Designing a minibinder against a pyridoxamine 5'-phosphate oxidase N-terminal domain-containing protein from Micromonosporaceae

Target sequence: MTTKRGARRGSPRRHRYRRLPQPDEQRPPDGHLTSRQPLSHEETQVTQPLHAEPLTSRQPGTPWSEAMERLGTADAYWLVTTGADARPHMVPVLAVLVDGTLHFATSGRSSKARNLAINPECVIAANAPSIDVVHGRATKVHRNDRLRDVAHAYAQKYDWHVTARDGALHDADGAPTAGPPPYDAYALTPTSAYGFATSEALSSTRWRRHDECDQ

Starting binder sequence: MSYSLRYGDYEVKIEVEKDPDSDLYIVKLIRKFGGEKGPPVVTEFPPMTKSLASALAAVLAELFQAQFEKRFQ

Computed backbone of the complex, before any changes:
Amino acid sequence: MTTKRGARRGSPRRHRYRRLPQPDEQRPPDGHLTSRQPLSHEETQVTQPLHAEPLTSRQPGTPWSEAMERLGTADAYWLVTTGADARPHMVPVLAVLVDGTLHFATSGRSSKARNLAINPECVIAANAPSIDVVHGRATKVHRNDRLRDVAHAYAQKYDWHVTARDGALHDADGAPTAGPPPYDAYALTPTSAYGFATSEALSSTRWRRHDECDQ
Amino acid sequence: MSYSLRYGDYEVKIEVEKDPDSDLYIVKLIRKFGGEKGPPVVTEFPPMTKSLASALAAVLAELFQAQFEKRFQ
């Protein structure tokens, strides 16, 4: 009866997306994207290492590869995009790490997909166990071989089984909280990031590209 | 806009200010632990659109609130 709010968190093998972004999170607006996406021409870029810059004098900064590995272990993420007329949208997403790059999938009919088509700049943030905030650009993944890697990662991390074909991810039964299939997958190309320890040390690290100082 | 969270000796403020050098906005995360003395630790995010700054501030507030609740569950 009173299971402590149900699922034991961190139980990916026991939960088939029943604990996907909760309904108590921001509900996606009813965006309609009809559609046919443009031809794929982007290669998934290998994520360039960001330069770690400790913002406190108490500890050295965590190297970028370690920070990304840690971020990849979070159960859920906040995605921040901007809509038309500069309206902010803050929604939960599930994300996976593939070849050092964070990916997330969302219904092609979602407001997230519409926003990213207009402005690919976004923020992904999570708590695992530090609070991590990554600024970057989300670009759609079109190649089926890359989408198969993303699908495999989703199956491993969340027990969510989708099929890559025709430039998208497909699930015959749909995901209850992610909207209807098909799903577009996006790769996040980070431009800067921040990690905040929540311990007494208040340590923090900034990661950024060398060519973006003072940006 | 601002958010202010307090949990025991741990204080977090999140502020959004217009960047004087552009039409963009700066999110500041201001953290303090230990109660009383000494300066807060301030982190400024790079300038971004007003809408993104507002949403980032809200996300940070949600994440810090969740972390505080977890520590006392």

All structures and changes in binding described here were predicted by computation, and none was checked by experiment.

The first design made the replacement F45Y in the starting binder, the initial reference for comparison, and was predicted to weaken binding greatly. The binder's Phe45, in a loop, had rested against target Val133, Tyr194 and Phe196. With tyrosine, the binder could not be placed reliably. Since tyrosine adds only a hydroxyl, this largely nonpolar site may lack room or a hydrogen-bonding partner for it.

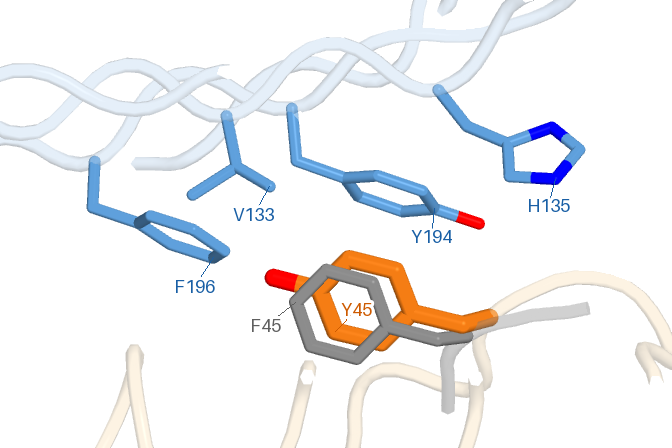
F45Y, with the old side chain in gray, the new one in orange, and target Val133, His135, Tyr194 and Phe196 in blue. Here and below, any dashes link polar atoms that lie close in one sampled model; only those that persist from model to model count as bonds in the text.

The pair R31L and P47S was predicted to be deleterious. On the binder's third strand, Arg31 had lain against target Phe196 and Leu202 and hydrogen-bonded to the backbone of Ala197 and Leu202. Leucine, which cannot donate side-chain hydrogen bonds, kept only the Phe196 contact. Neither residue at binder position 47 consistently reached the target, making the loss of arginine the likelier cause.

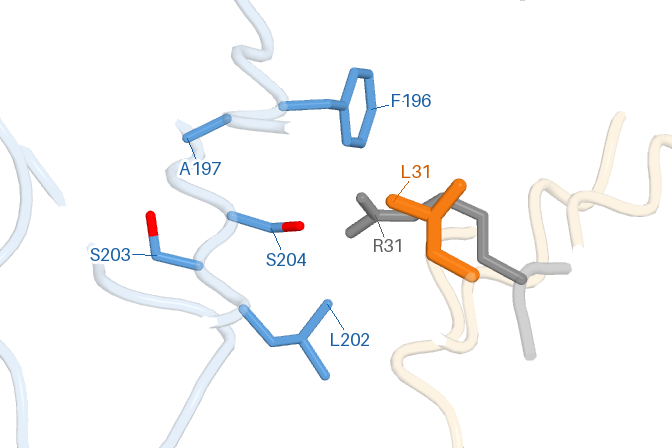
R31L beside target Phe196, Ala197, Leu202, Ser203 and Ser204.

Combining Q67K with K70A was predicted to be neutral. In the binder's helix, Gln67 had hydrogen-bonded to target Asn127 and Thr198. Lysine gave up those bonds but stayed against Thr198 and formed a salt bridge with target Asp132, perhaps an even trade. Binder Lys70 had made no lasting contact, and alanine only grazed Asn127.

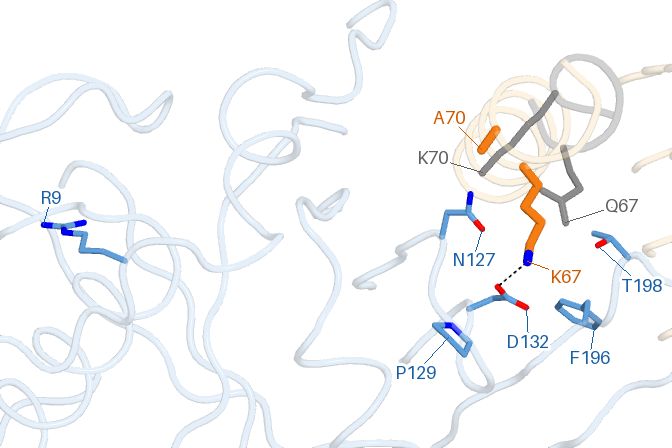
Q67K and K70A near target Asn127, Asp132 and Thr198.

A design carrying L29H, L56E and K70F was predicted to weaken binding. The binder's His29 kept leucine's contact with target Phe196, and its Phe70 just brushed target Asn127. In the helix, position 56 exchanged a nonpolar contact with target Val133 for a hydrogen bond to His135. The binder also moved, and its Gln67 lost hold of target Thr198. Putting polar groups at hydrophobic contacts may have been costly, though no replacement was tested separately.

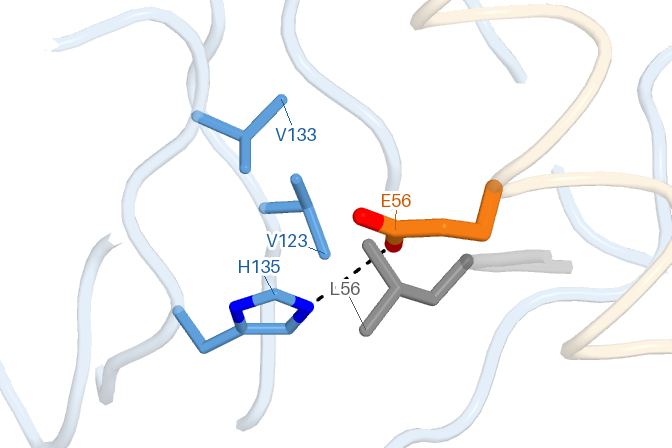
L56E with target Val123, Val133 and His135.

Together, Y10I, F33N and T43F were predicted to be strongly deleterious. All lay in the binder's strands, where Tyr10 had touched target Thr198 and Leu202, Phe33 had touched Glu200, and Thr43 had touched Tyr194 and Phe196. No dependable complex emerged. Removing aromatic rings in some places while adding one in another could have spoiled the sheet's fit, but the blame cannot be apportioned.

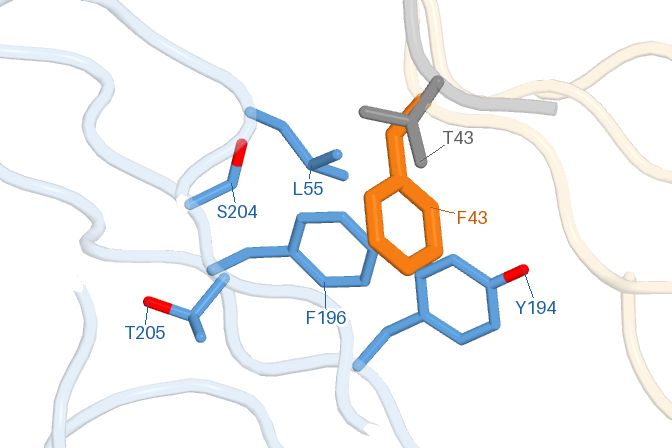
T43F, laid onto the earlier design's pose, near target Leu55, Tyr194 and Phe196.

The single replacement Q67E was predicted to strengthen binding greatly. Like glutamine, the binder's Glu67 hydrogen-bonded to target Asn127 and lay against Thr198, although the hydrogen bond to Thr198 was absent and the binder had repositioned. A charged carboxylate may accept a stronger hydrogen bond from Asn127, but the contacts alone do not explain so large a gain. This design became the reference.

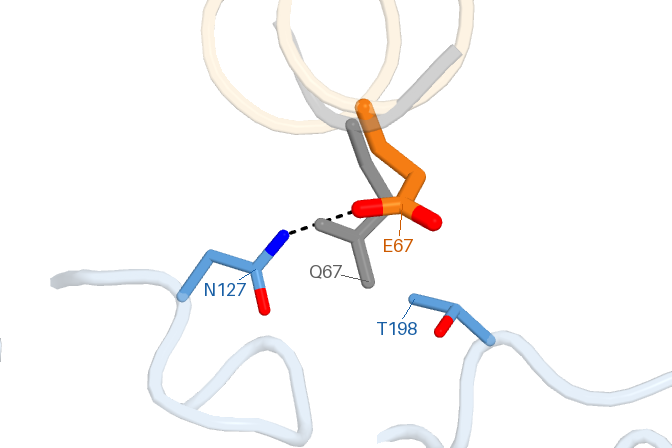
Q67E with target Asn127 and Thr198, the old binder laid onto the new pose.

With L63Y, binding was predicted to weaken sharply. The binder's Leu63 had reached from the helix into a hydrophobic patch formed by target Trp78, Ala125, Ala126 and Ile131. The tyrosine variant had no trustworthy bound arrangement. A longer, rigid ring with a polar tip was probably too much for a space that suited leucine.

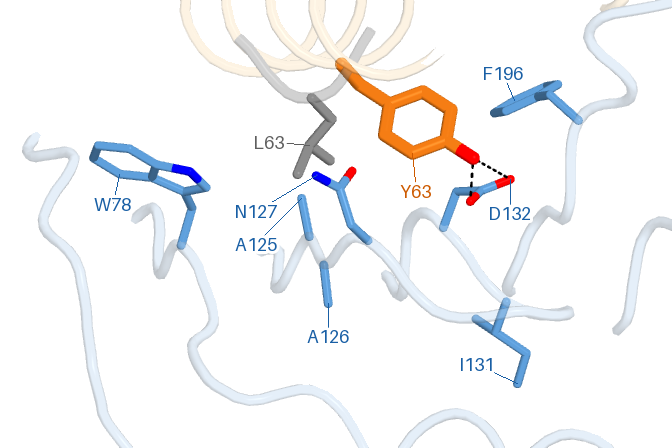
L63Y among target Trp78, Ala125, Ala126 and Ile131.

The replacements V41D and A58G were predicted to be neutral as a pair. On the binder's fourth strand, Asp41 retained valine's contact with target Leu202 and added a hydrogen bond to Ser204, which binder Arg31 also reached as the complex adjusted. In the helix, glycine kept little of alanine's contact with target Met90. Gains and losses may have cancelled, and the reference stayed unchanged.

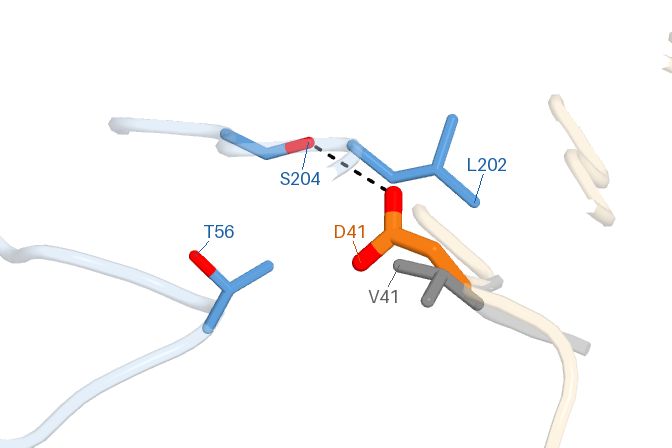
V41D near target Thr56, Leu202 and Ser204, the old binder laid onto the new pose.

Making E62I and E67K together was predicted to be deleterious. The binder's Ile62 leaned on target Trp78, as glutamate had. Its Lys67 touched target Asn127 and Thr198, but lacked glutamate's side-chain hydrogen bond to Asn127, and the binder settled differently. The result fits the earlier preference for glutamate over glutamine, which lysine had roughly matched, although Ile62 may also have contributed.

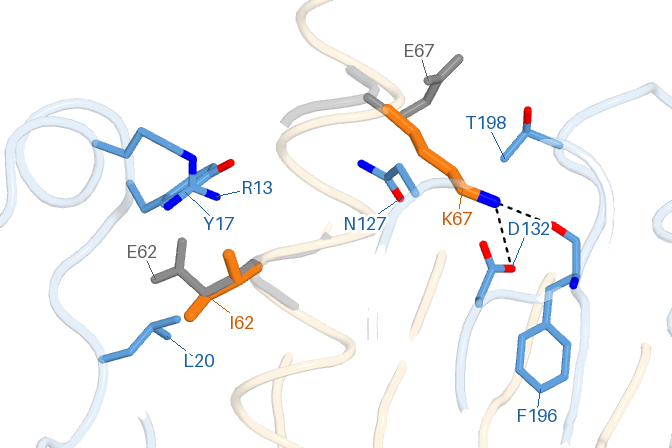
E67K and E62I, with target residues including Asn127, Asp132 and Thr198.

The combination of P46E, S51Q and F64H was predicted to weaken binding. In the binder's loop, proline had rested on target Tyr194, whereas Glu46 hydrogen-bonded to it through the backbone and formed salt bridges with target Arg206 and Arg208. Binder position 51 moved its contact from target Pro88 to Ala86, and His64 remained against target Ile131. The binder shifted, drawing its Tyr10 away from target Thr198. The salt bridges looked favorable, so the more polar ring at position 64 is a plausible, unproven culprit.

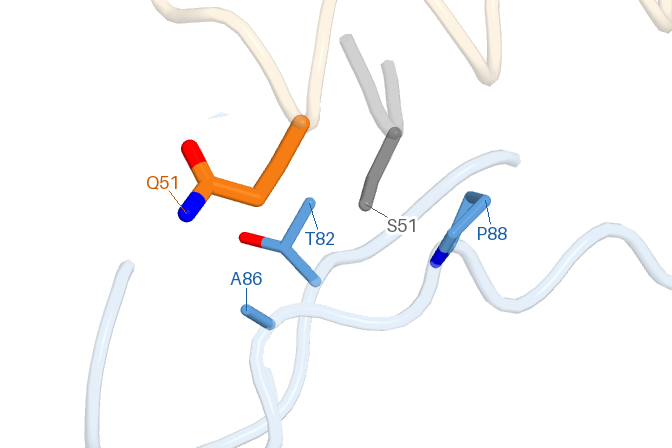
S51Q beside target Thr82, Ala86 and Pro88.

On its own, F64K was predicted to be highly deleterious. The binder's Phe64 had covered target Ile131 from the helix, and with lysine no convincing complex was obtained. A flexible, charged chain is probably a poor substitute for a nonpolar ring here, consistent with the suspicion about histidine.

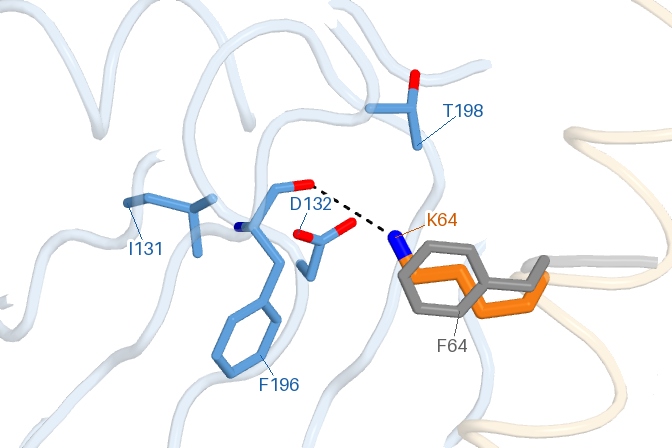
F64K near target Ile131, Asp132, Phe196 and Thr198.

Pairing S51Q with A55G was predicted to be beneficial. Near the start of the binder's helix, Gln51 contacted target Thr82 and Ala86 instead of Pro88, while Gly55 only skimmed target Val80, Pro88 and Met90. The binder moved, bringing its Leu52 against target Val80 and Thr82. Removing alanine's methyl group may have let the helix settle while the longer glutamine extended its reach, but neither effect was isolated. Both replacements entered the reference.

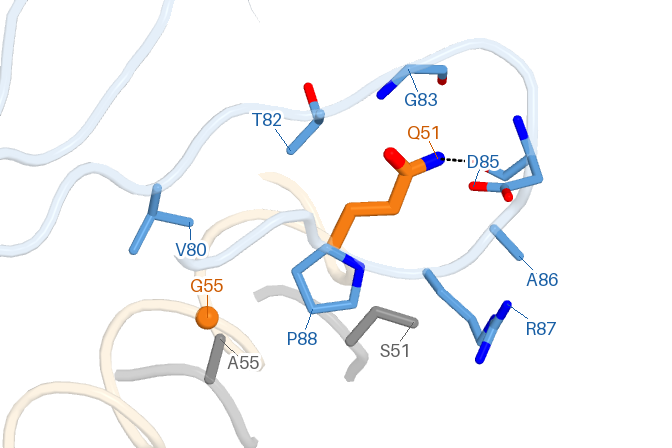
S51Q and A55G with target Val80, Thr82, Ala86 and Pro88.

Tested alone, V41D was predicted to be neutral. The binder's Asp41 touched target Leu202 just as valine had, this time without a hydrogen bond to Ser204. The position apparently tolerated a charge without profiting from it, and the replacement was not kept at this stage.

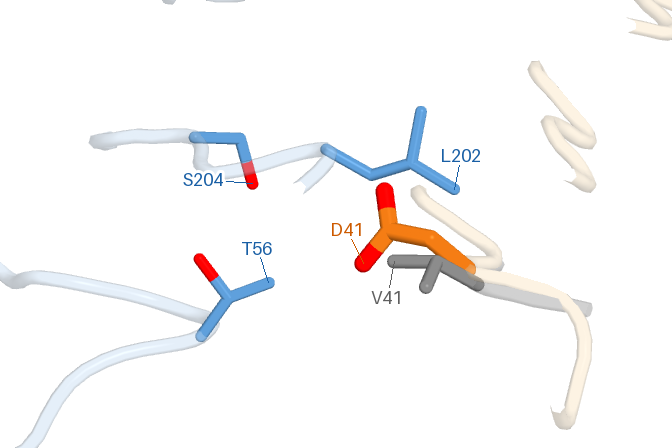
V41D alongside target Thr56, Leu202 and Ser204.

A design joining V41D, P46E and T49P was predicted to strengthen binding. Binder Asp41 and Arg31 both hydrogen-bonded to target Ser204. Binder Glu46 replaced proline's simple contact with target Tyr194 by a backbone hydrogen bond, and formed a salt bridge with target Arg208. Binder Pro49 met target Glu121, where threonine had made no consistent contact, and may have stiffened the loop before the helix. Because V41D alone was neutral, the gain probably required one or both loop replacements. All three were carried into the reference.

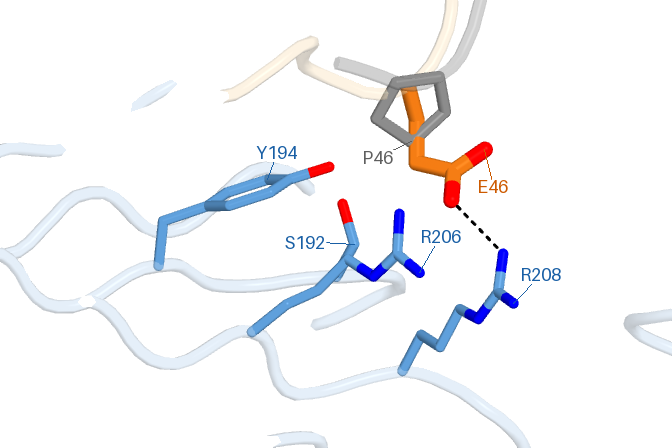
P46E with target Ser192, Tyr194, Arg206 and Arg208.

The replacement Y10K was predicted to weaken binding. From the binder's second strand, Tyr10 had lain against target Thr198 and Leu202 and hydrogen-bonded to the Thr198 backbone. Lysine found no stable partner on the target. Binder Arg31 also lost its hydrogen bonds to target Ala197, Ser203 and Ser204, suggesting that the ring had helped organize this part of the interface.

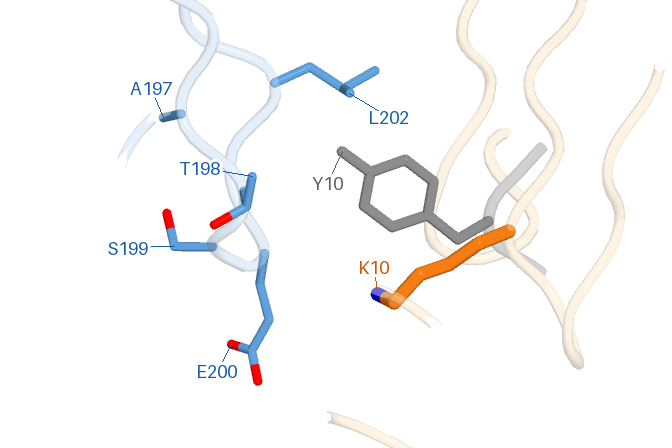
Y10K beside target Ala197, Thr198, Ser199, Glu200 and Leu202.

Introducing R31Q, E46L and E69Q was predicted to weaken binding severely. The binder's Gln31 made only glancing contact with target Phe196 and Ala197, losing arginine's hydrogen bonds to Ala197, Leu202, Ser203 and Ser204. Binder Leu46 kept the backbone bond to target Tyr194 and touched Ser192, but could not form the Arg208 salt bridge. Binder Gln69 lost glutamate's contact with target Arg5, and the whole binder was displaced. These losses cannot be separated, although glutamine, like leucine earlier, seemed unable to reproduce arginine's reach and bonding.

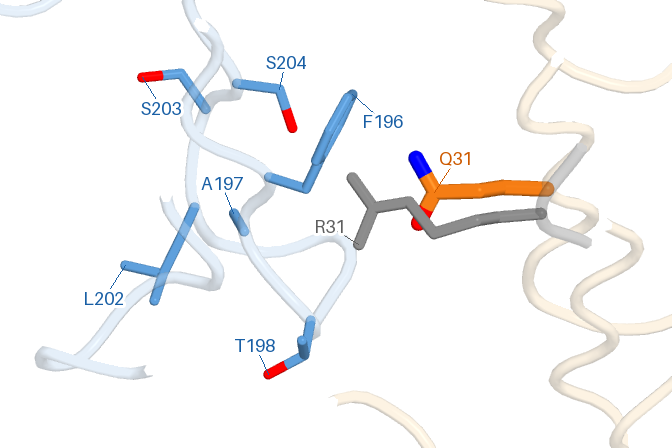
R31Q near target Phe196, Ala197, Leu202, Ser203 and Ser204.

The best design overall carried V41D, P46E, T49P, S51Q, A55G and Q67E. It had a confidently modelled interface and was predicted to bind much more strongly than the starting binder.

Its sequence: MSYSLRYGDYEVKIEVEKDPDSDLYIVKLIRKFGGEKGPPDVTEFEPMPKQLASGLAAVLAELFQAEFEKRFQ

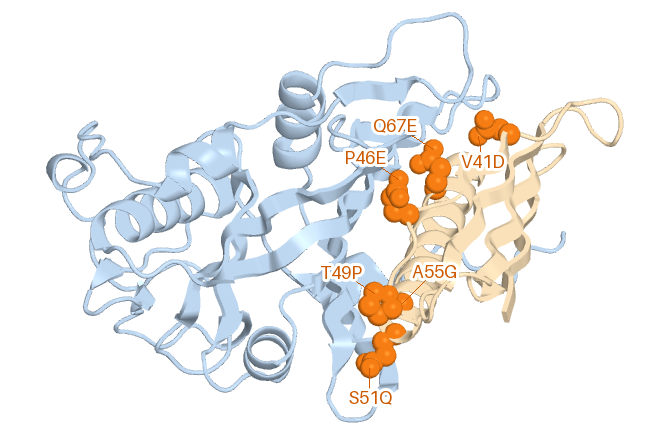
The whole final complex, with the target in pale blue, the binder in pale orange, and side chains that differ from the start as orange spheres.

For this target, the predictions favor a binder that covers the hydrophobic faces of its strands with closely fitting nonpolar side chains. That means phenylalanine at binder position 45 against target Val133, Tyr194 and Phe196, leucine at 63 against Trp78 and Ile131, and phenylalanine at 64 against Ile131. With less certainty, it also means leucines at binder positions 29 and 56.

Around the target loop from Ala197 to Ser203, the predictions favor side chains that both make close contact and hydrogen-bond: tyrosine at binder position 10, arginine at 31 and glutamate at 67. That glutamate also bonds to target Asn127 and gave the largest predicted gain. Glutamine at binder position 51 with glycine at 55 was favored as a pair. Glutamate at 46, facing target Arg208, and proline at 49 were favored as part of a group, while position 41 accepted either valine or aspartate.

The predictions argue against tyrosine at binder positions 45 and 63, lysine at 10 and 64, and probably shorter side chains at 31. New salt bridges did not guarantee a predicted gain, and were best accompanied by an intact hydrophobic core.